Side-chain replacements in a nanobody against elongation factor Tu

The target, elongation factor Tu from Alphaproteobacteria (possibly a single domain): MSRWEAIVTSQPPITQQVTFIYTRDLATASAFLRDKVGLQLALNQNDLCHIYTVAPNAFLGVCVNREPPAEPGVTYSFVTPDVDSMYETLKARGVEFEAPPTLSERFNVYSCFFRGIESYRFEIQAFRNADWPAPLTAS

The starting nanobody: QVQLQESGGGLVQPGGSLRLSCAASGSISRFFMLGWYRQAPGKQRELVAAIYRSGRTNYADSVKGRFTISRDNAKNTVYLQMNSLKPEDTAVYYCTALPEGDLNPYWGQGTQVTVSS

The predicted pose of the binder on its target:
């Protein structure tokens, strides 16, 4: 935000996003994200939460401070330009996918799904719609 | 709103045992998690053992098979039985009680455990 824009507007920017999920076994869930999904730990909060970097300014925390829901009602999607290579890499590390990547004609995405922490469902996907924005980079 | 007070720490020889107690000023049955953390000089505080409202327990790998967490809801007390103690178990041990969904547990003042010949 420029100095002029800061003077005119009162709303501060959202600069990062963190999603939290819950587990009964932090060590196992944390190891899944680190060793199988390949994420890097950003912050350990008293061994109550381990927060992992997913992408620039995007994070996923796994915590033991709530009971995990039986039916979370959400899918946690990781967007990548190379779904096939990501799939093969994670499969080789022992991630169990529901099926190989497929094209969804209705949503125009190429994706595959896996589980590994409680009842949460994860997705590796690429958007095929030309209007999907390119990743933002910090300068 | 709840106060926690640890006792039972001290000096013990390698291979020895200690039982830590944590007395709470109020009911412990409603907390989501009750636990023991430890902190050695120059190290981060780490989880040692937890007991959840469901009765499920969890232990750090370094203490599995040697330490046992338990609770007595009638006495509002949490215990840590520490067997086969090693010099690397030397630390200040803290009792904690965590309300569901909170990241700010209640903490005790800590009790020193020293394992040395």
């Amino acid at each position: 935000m420029s100095r002029w824009e800061a003077i005119v507007t009162s709303q501060p920017p959202i600069t990062q996003q963190v999603t939290f999920i819950y587990t009964r076994d932090l060590a196992t869930a944390s190891a899944f994200l680190r060793d199988k999904v390949g994420l890097q730990l950003a912050l350990n909060q008293n061994d109550l939460c381990h927060i992992y970097t997913v992408a620039p300014n995007a994070f996923l925390g796994v915590c033991v401070n709530r009971e995990p829901p039986a039916e979370p009602g959400v899918t946690y999607s990781f967007v990548t330009p190379d779904v096939d290579s990501m799939y093969e890499t994670l499969k080789a590390r022992g991630v169990e996918f529901e099926a190989p990547p497929t094209l969804s004609e209705r949503f125009n995405v190429y994706s595959c799904f896996f589980r590994g922490i409680e009842s949460y469902r994860f997705e590796i996907q690429a958007f095929r719609n030309a209007d999907w924005p390119a990743p933002l980079t910090a300068s | 709103q709840v106060q926690l007070q640890e006792s039972g720490g001290g000096l013990v020889q390698p291979g020895g045992s200690l039982r830590l107690s944590c007395a709470a000023s109020g009911s412990i049955s409603r907390f989501f998690m009750l636990g023991w953390y430890r902190q050695a000089p120059g190290k981060q505080r780490e989880l040692v053992a937890a007991i959840y409202r469901s009765g499920r327990t969890n232990y750090a790998d370094s203490v599995k098979g040697r330490f046992t967490i338990s609770r007595d809801n009638a006495k509002n007390t949490v215990y840590l039985q520490m067997n086969s103690l090693k010099p690397e178990d030397t630390a200040v041990y803290y009792c904690t009680a965590l309300p569901e969904g909170d990241l700010n547990p209640y903490w005790g003042q800590g009790t020193q455990v020293t394992v040395s010949s």

The site of interest combines the target's strand residues Q45, L48 and C49 with its loop residues R24, D25, N46, V64, N65, R66 and E67. Nanobody residues are numbered sequentially, and its binding loops are called CDR1, CDR2 and CDR3.

Every structure and outcome here is a computer prediction, with nothing measured in a lab. Each step is compared with the reference, the best design up to that point. The first reference is the starting nanobody, which cannot be placed on the target with confidence.

1. What happens with Y52→A/P105→R, in the binder's CDR2 and CDR3? Result: The variant is expected to be a weaker binder, and the reference stays. It loses an aromatic ring and trades a rigid proline for a flexible, charged side chain. Neither design has a reliable pose, so contacts cannot explain the difference, and neither replacement can be singled out.

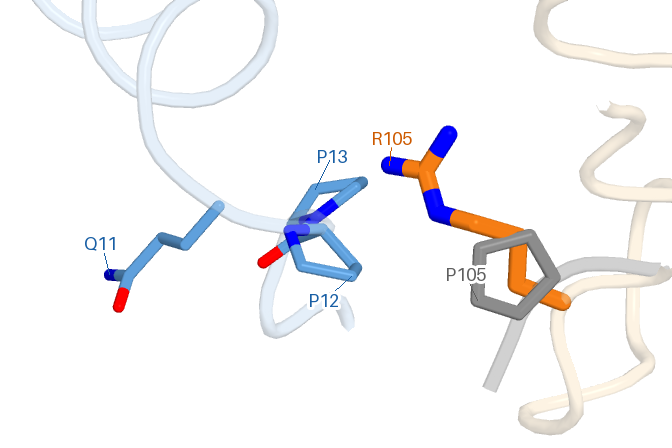
P105→R near target Q11, P12 and P13, with the old binder laid onto the new pose; in close-ups the old side chain is gray, the new one orange and target residues blue. Here and below, any dashes link polar atoms that lie close in one sampled model; the discussion ignores those that don't recur across predictions.

2. What does D102→S do in CDR3? Result: This is expected to be a stronger binder, and it becomes the reference. A credible pose appears, in which the backbone of binder S102 hydrogen-bonds to target N65. There are no trustworthy earlier contacts to compare, but a small, neutral side chain may let the loop approach more easily than a charged aspartate does.

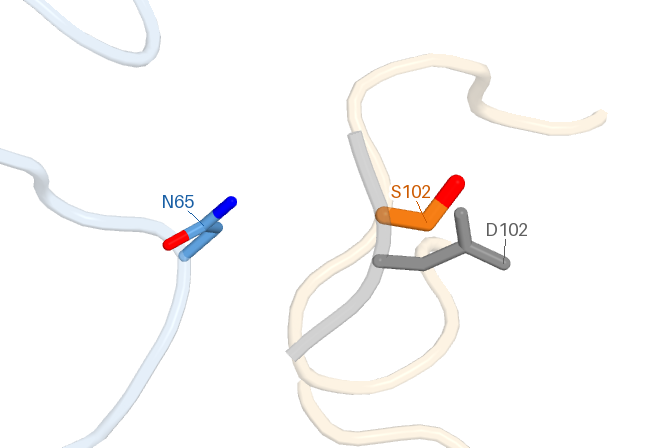
D102→S beside target N65.

3. How does M33→R in CDR1 fare? Result: A stronger binder is expected, so R33 joins S102 in the reference. The methionine has no consistent contact, whereas the arginine rests against target V64, plausibly using the hydrocarbon part of its long side chain. CDR2 also engages differently. Binder Y52 now lies against target R24 and hydrogen-bonds to its backbone, and binder N58 meets target D25, although binder R56 gives up a salt bridge with target E67.

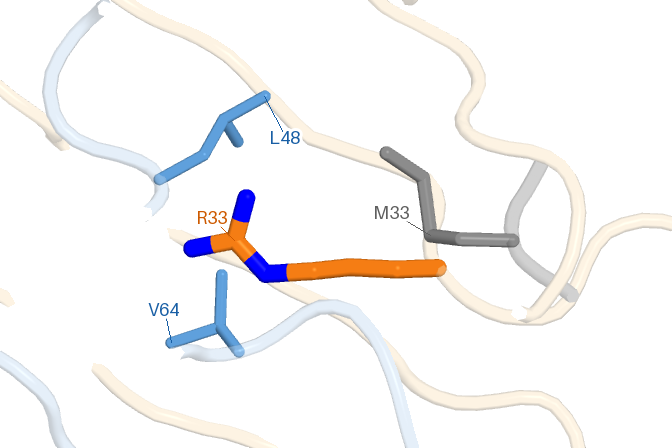
M33→R with target L48 and V64.

4. What comes of L103→F in CDR3? Result: The design is expected to be a weaker binder, and leucine stays. Binder L103 sits against target L48, while the phenylalanine contacts target C49 instead. Both side chains are hydrophobic, so shape is the likely issue: a branched leucine may fit against L48 better than a larger, flat ring.

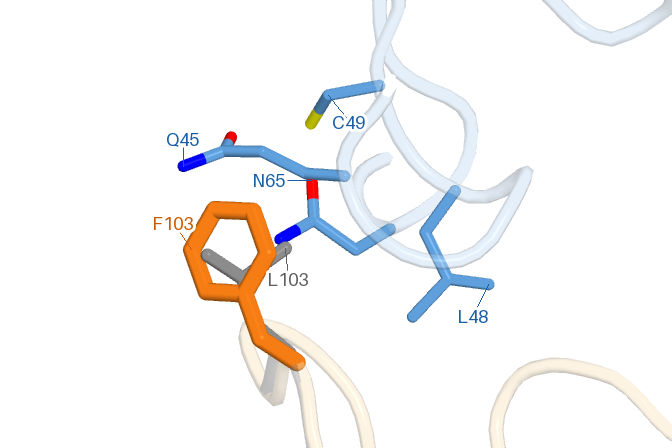
L103→F with target Q45, L48, C49 and N65.

5. What is the effect of R33→L in CDR1? Result: Expect a much weaker binder; the reference is unchanged. Where arginine packs against target V64, the shorter leucine only grazes V64 and L48. Binder Y52 and N58 lose their hold on target R24 and D25. New contacts, from binder framework residue Y37 to target N46 and from binder R56 to the target R24 backbone, do not compensate. Hydrophobic character alone does not seem to be enough here.

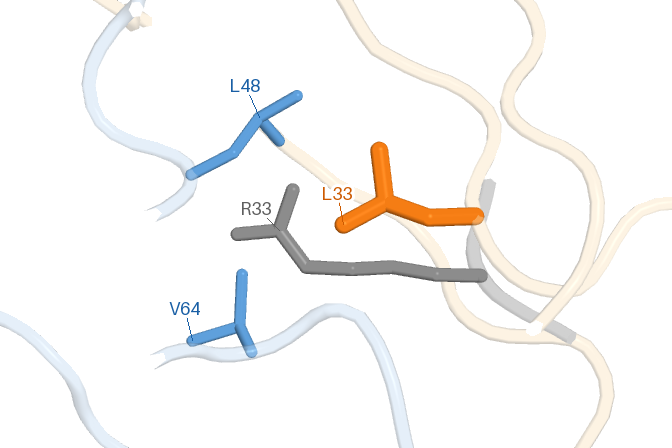
R33→L with target L48 and V64.

6. What about R33→N/Y52→N, in CDR1 and CDR2? Result: The pair is expected to give a much weaker binder and is dropped. Both asparagines are short and polar. Binder N33 hardly reaches target V64, and binder N52 leaves target R24 and only brushes E67. Binder N58 also loses target D25. Binder Y37, R56 and L103 gain contacts with target N46, E67 and C49, respectively, but the lost packing probably matters more. The cost cannot be divided between the replacements.

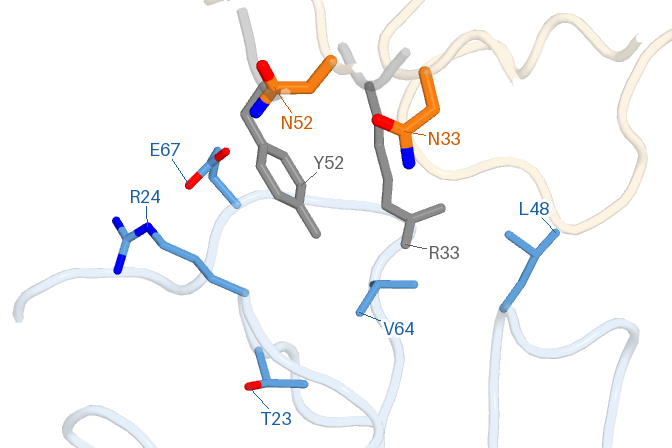
R33→N/Y52→N with target T23, R24, L48, V64 and E67.

7. What follows from S102→R in CDR3? Result: A weaker binder is expected, and serine is kept. The backbone hydrogen bond to target N65 survives, but binder Y52 no longer packs against target R24, nor binder L98 against target L48. Binder framework residues Q44 and L47 gain hydrogen bonds to target N44 and D47. This suggests that the bulky, charged side chain shifts the nanobody into a less favorable position.

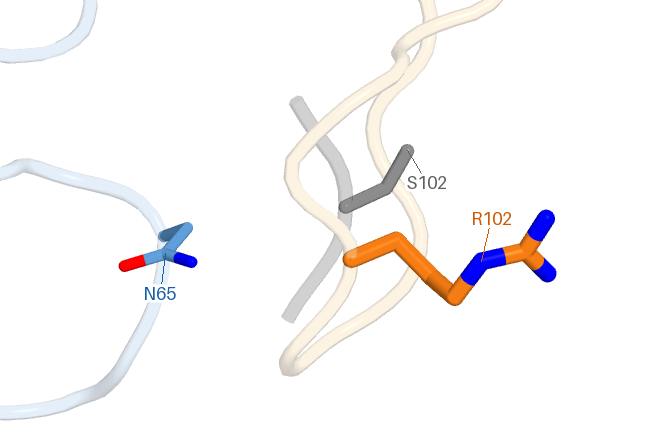
S102→R beside target N65.

8. How does Y52→D in CDR2 compare? Result: It is expected to be a weaker binder than the reference, which stands. The tyrosine's packing on target R24 and its hydrogen bond to that backbone both disappear, as does the contact between binder N58 and target D25. The aspartate ends up near target E67, where the negative charges probably repel each other.

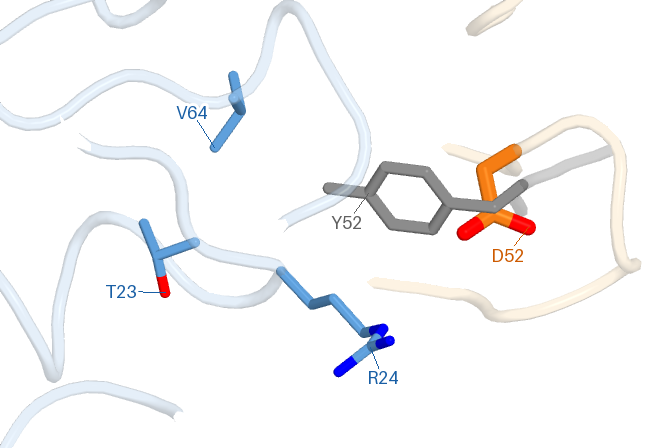
Y52→D with target T23, R24 and V64.

9. What does E100→N do in CDR3? Result: The variant is expected to be a much weaker binder and is set aside. The contacts do not explain so large a drop: the glutamate only skims target N65 and E67, and the asparagine only skims N65 and R66. One possibility is that the negative charge helps at a distance, given the nearby positive target R66.

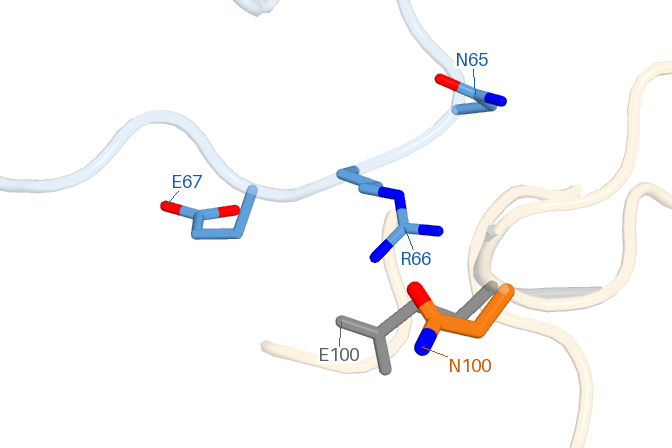
E100→N with target N65, R66 and E67.

10. What happens with R33→K in CDR1? Result: This is expected to be a weaker binder, so arginine remains. Lysine keeps the positive charge but makes no lasting contact with the target, giving up V64. Binder Y52 and N58 again lose target R24 and D25, while binder R56, E100 and L103 pick up target E67, R66 and Q45, respectively. Arginine's extra reach and flat guanidinium group may supply what charge alone cannot.

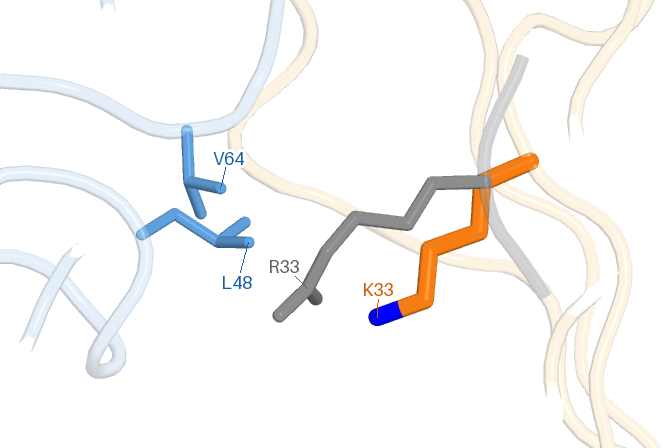
R33→K with target L48 and V64.

11. What is the effect of F32→N/Y52→F, in CDR1 and CDR2? Result: Together they are expected to make a stronger binder, and both enter the reference. Binder F32 lies across target N65, R66 and E67, whereas the smaller N32 contacts only R66. Binder F52, lacking tyrosine's hydroxyl, loses the hydrogen bond to the target R24 backbone but packs against both R24 and E67. Binder S54 now hydrogen-bonds to target E67 through its backbone and side chain, and binder E100 forms a salt bridge with target R66. Trimming bulk may make room for these polar contacts, though neither replacement is tested alone.

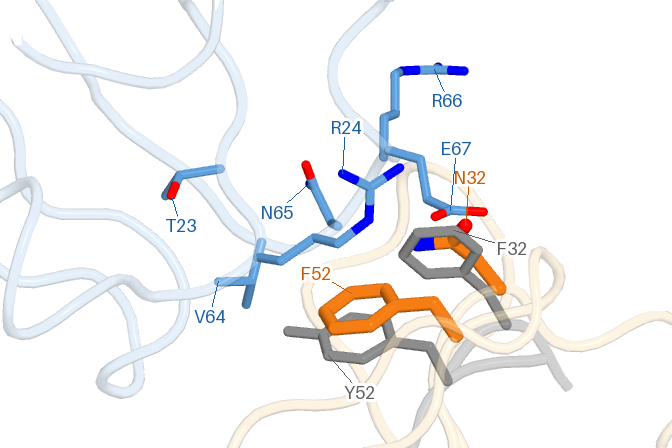
F32→N/Y52→F with target T23, R24, V64, N65, R66 and E67.

12. How does S54→Y/N58→I in CDR2 fare? Result: A much weaker binder is expected, and the reference holds. In the reference, binder S54 hydrogen-bonds to target E67, while binder N58 bonds to the target R24 backbone and rests against R24 and D25. The variant has no dependable pose. Tyrosine may crowd E67, and isoleucine's side chain cannot hydrogen-bond, but either or both could be responsible.

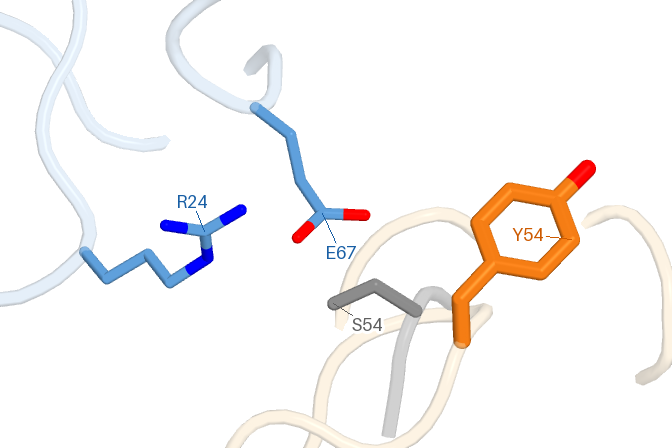
S54→Y near target R24 and E67, with the variant laid onto the earlier design's pose.

13. What does R33→K in CDR1 do alongside N32 and F52? Result: Here it is expected to give a much weaker binder, and it is not kept. With arginine the binder packs against target V64; with lysine it cannot be placed reliably at all. This agrees with step 10 and again suggests that arginine's shape matters beyond its charge.

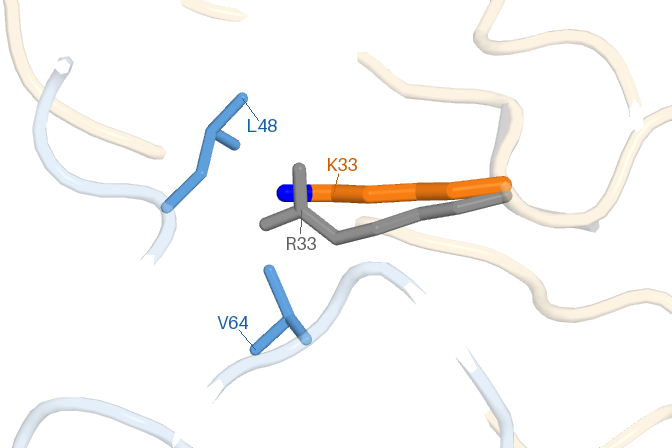
R33→K near target L48 and V64, with the variant laid onto the earlier design's pose.

14. What comes of F52→L/P99→Q, in CDR2 and CDR3? Result: The design is expected to be a much weaker binder, leaving the reference as it is. Binder F52 packs against target R24 and E67, and binder P99 makes only slight contact with target N65. After the change, the pose is uncertain. Losing the ring could cost packing and losing proline could loosen CDR3, but this step cannot separate those effects.

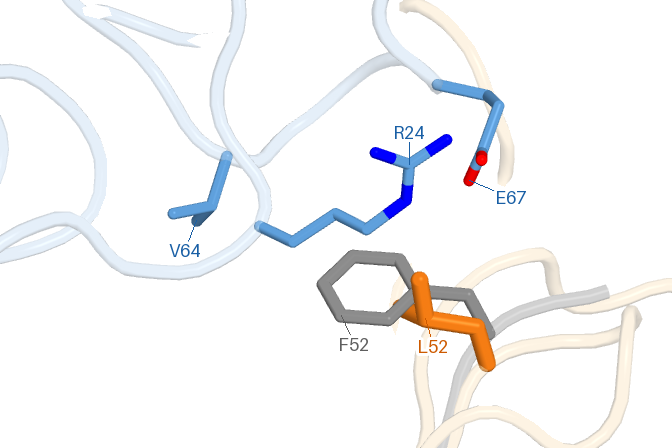
F52→L with target R24, V64 and E67.

15. What about S102→Y in CDR3? Result: Expect a much weaker binder, so serine stays. The reference's backbone hydrogen bond to target N65 gives way to a complex with no reliable arrangement. Since serine also outperforms aspartate and arginine, this position seems to suit a small, uncharged side chain that lets the backbone come close.

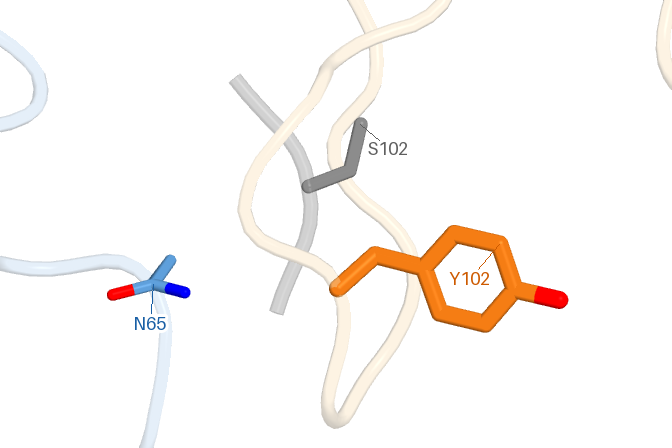
S102→Y beside target N65.

16. What follows from R33→F/N58→R, in CDR1 and CDR2? Result: This variant is expected to be a much weaker binder and is discarded. It replaces the binder residues that contact target V64 and target R24 and D25, and no convincing pose remains. Phenylalanine may not reproduce arginine's fit, and binder R58 could add positive charge beside target R24. Their separate effects are unknown.

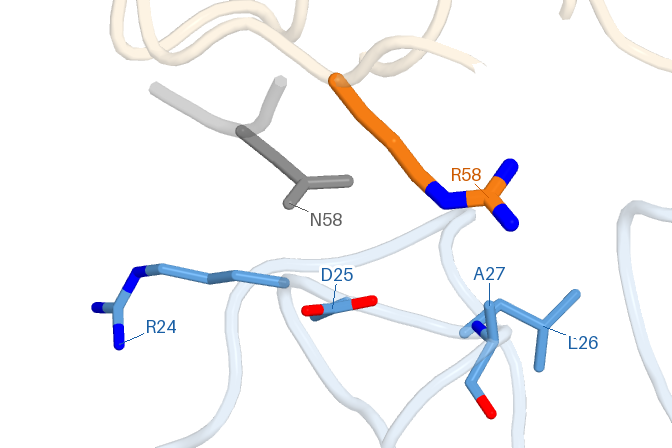
N58→R with target R24, D25, L26 and A27.

17. How does F52→L in CDR2 fare on its own? Result: It is expected to be a much weaker binder, and phenylalanine is retained. The ring packs against target R24 and E67, while the leucine variant has no trustworthy pose. This replacement is therefore enough to produce a large drop without the P99→Q of step 14. A broad, flat ring probably spans these target residues better than a branched side chain.

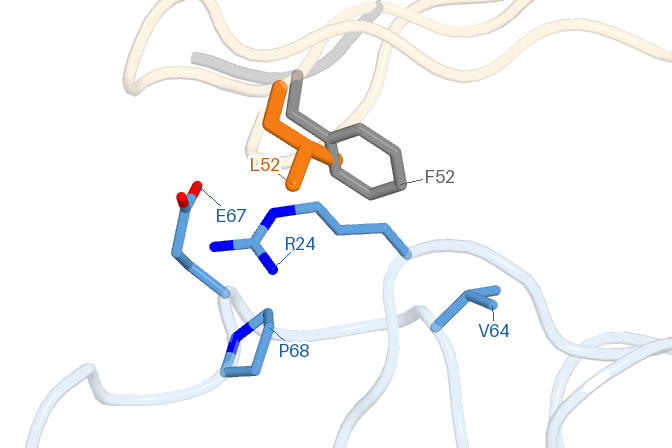
F52→L with target R24, V64, E67 and P68.

The best design overall comes from step 11 and carries F32→N/M33→R/Y52→F/D102→S. Its interface is predicted with confidence, and it is expected to be a much stronger binder than the starting nanobody.

The final sequence: QVQLQESGGGLVQPGGSLRLSCAASGSISRFNRLGWYRQAPGKQRELVAAIFRSGRTNYADSVKGRFTISRDNAKNTVYLQMNSLKPEDTAVYYCTALPEGSLNPYWGQGTQVTVSS

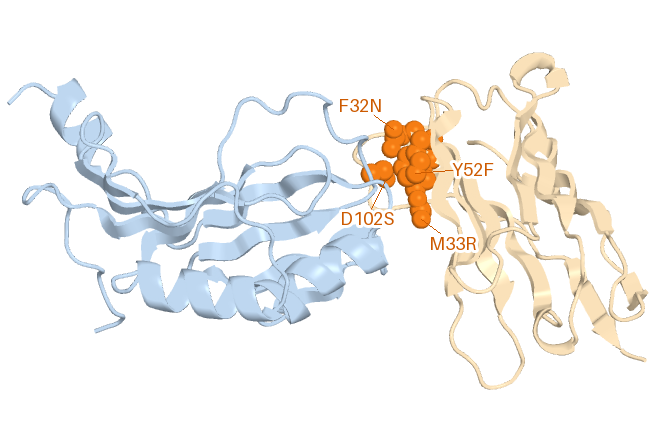
The whole final complex, with the target in pale blue, the binder in pale orange and the side chains that differ from the start as orange spheres.

What does this target want from a binder? In CDR1, the predictions favor arginine at position 33, lying against target V64. In CDR2, they favor an aromatic ring at 52, against target R24 and E67. Polar residues flank it, with binder S54 bonding to target E67 and binder N58 to the target R24 backbone, although these are only tested together. Likewise, binder N32, which rests on target R66, is supported only in combination with F52.

In CDR3, the predictions favor glutamate at 100, paired with target R66, and a small, neutral residue at 102, where the backbones of binder G101 and S102 bond to target N65. Leucine at 103 fits against target Q45, L48 and C49, with binder L98 and P105 also covering L48.

The predictions argue against lysine or leucine at binder position 33, aspartate or leucine at 52, swapping the charge at 100 for asparagine, bulky or charged side chains at 102, and phenylalanine at 103.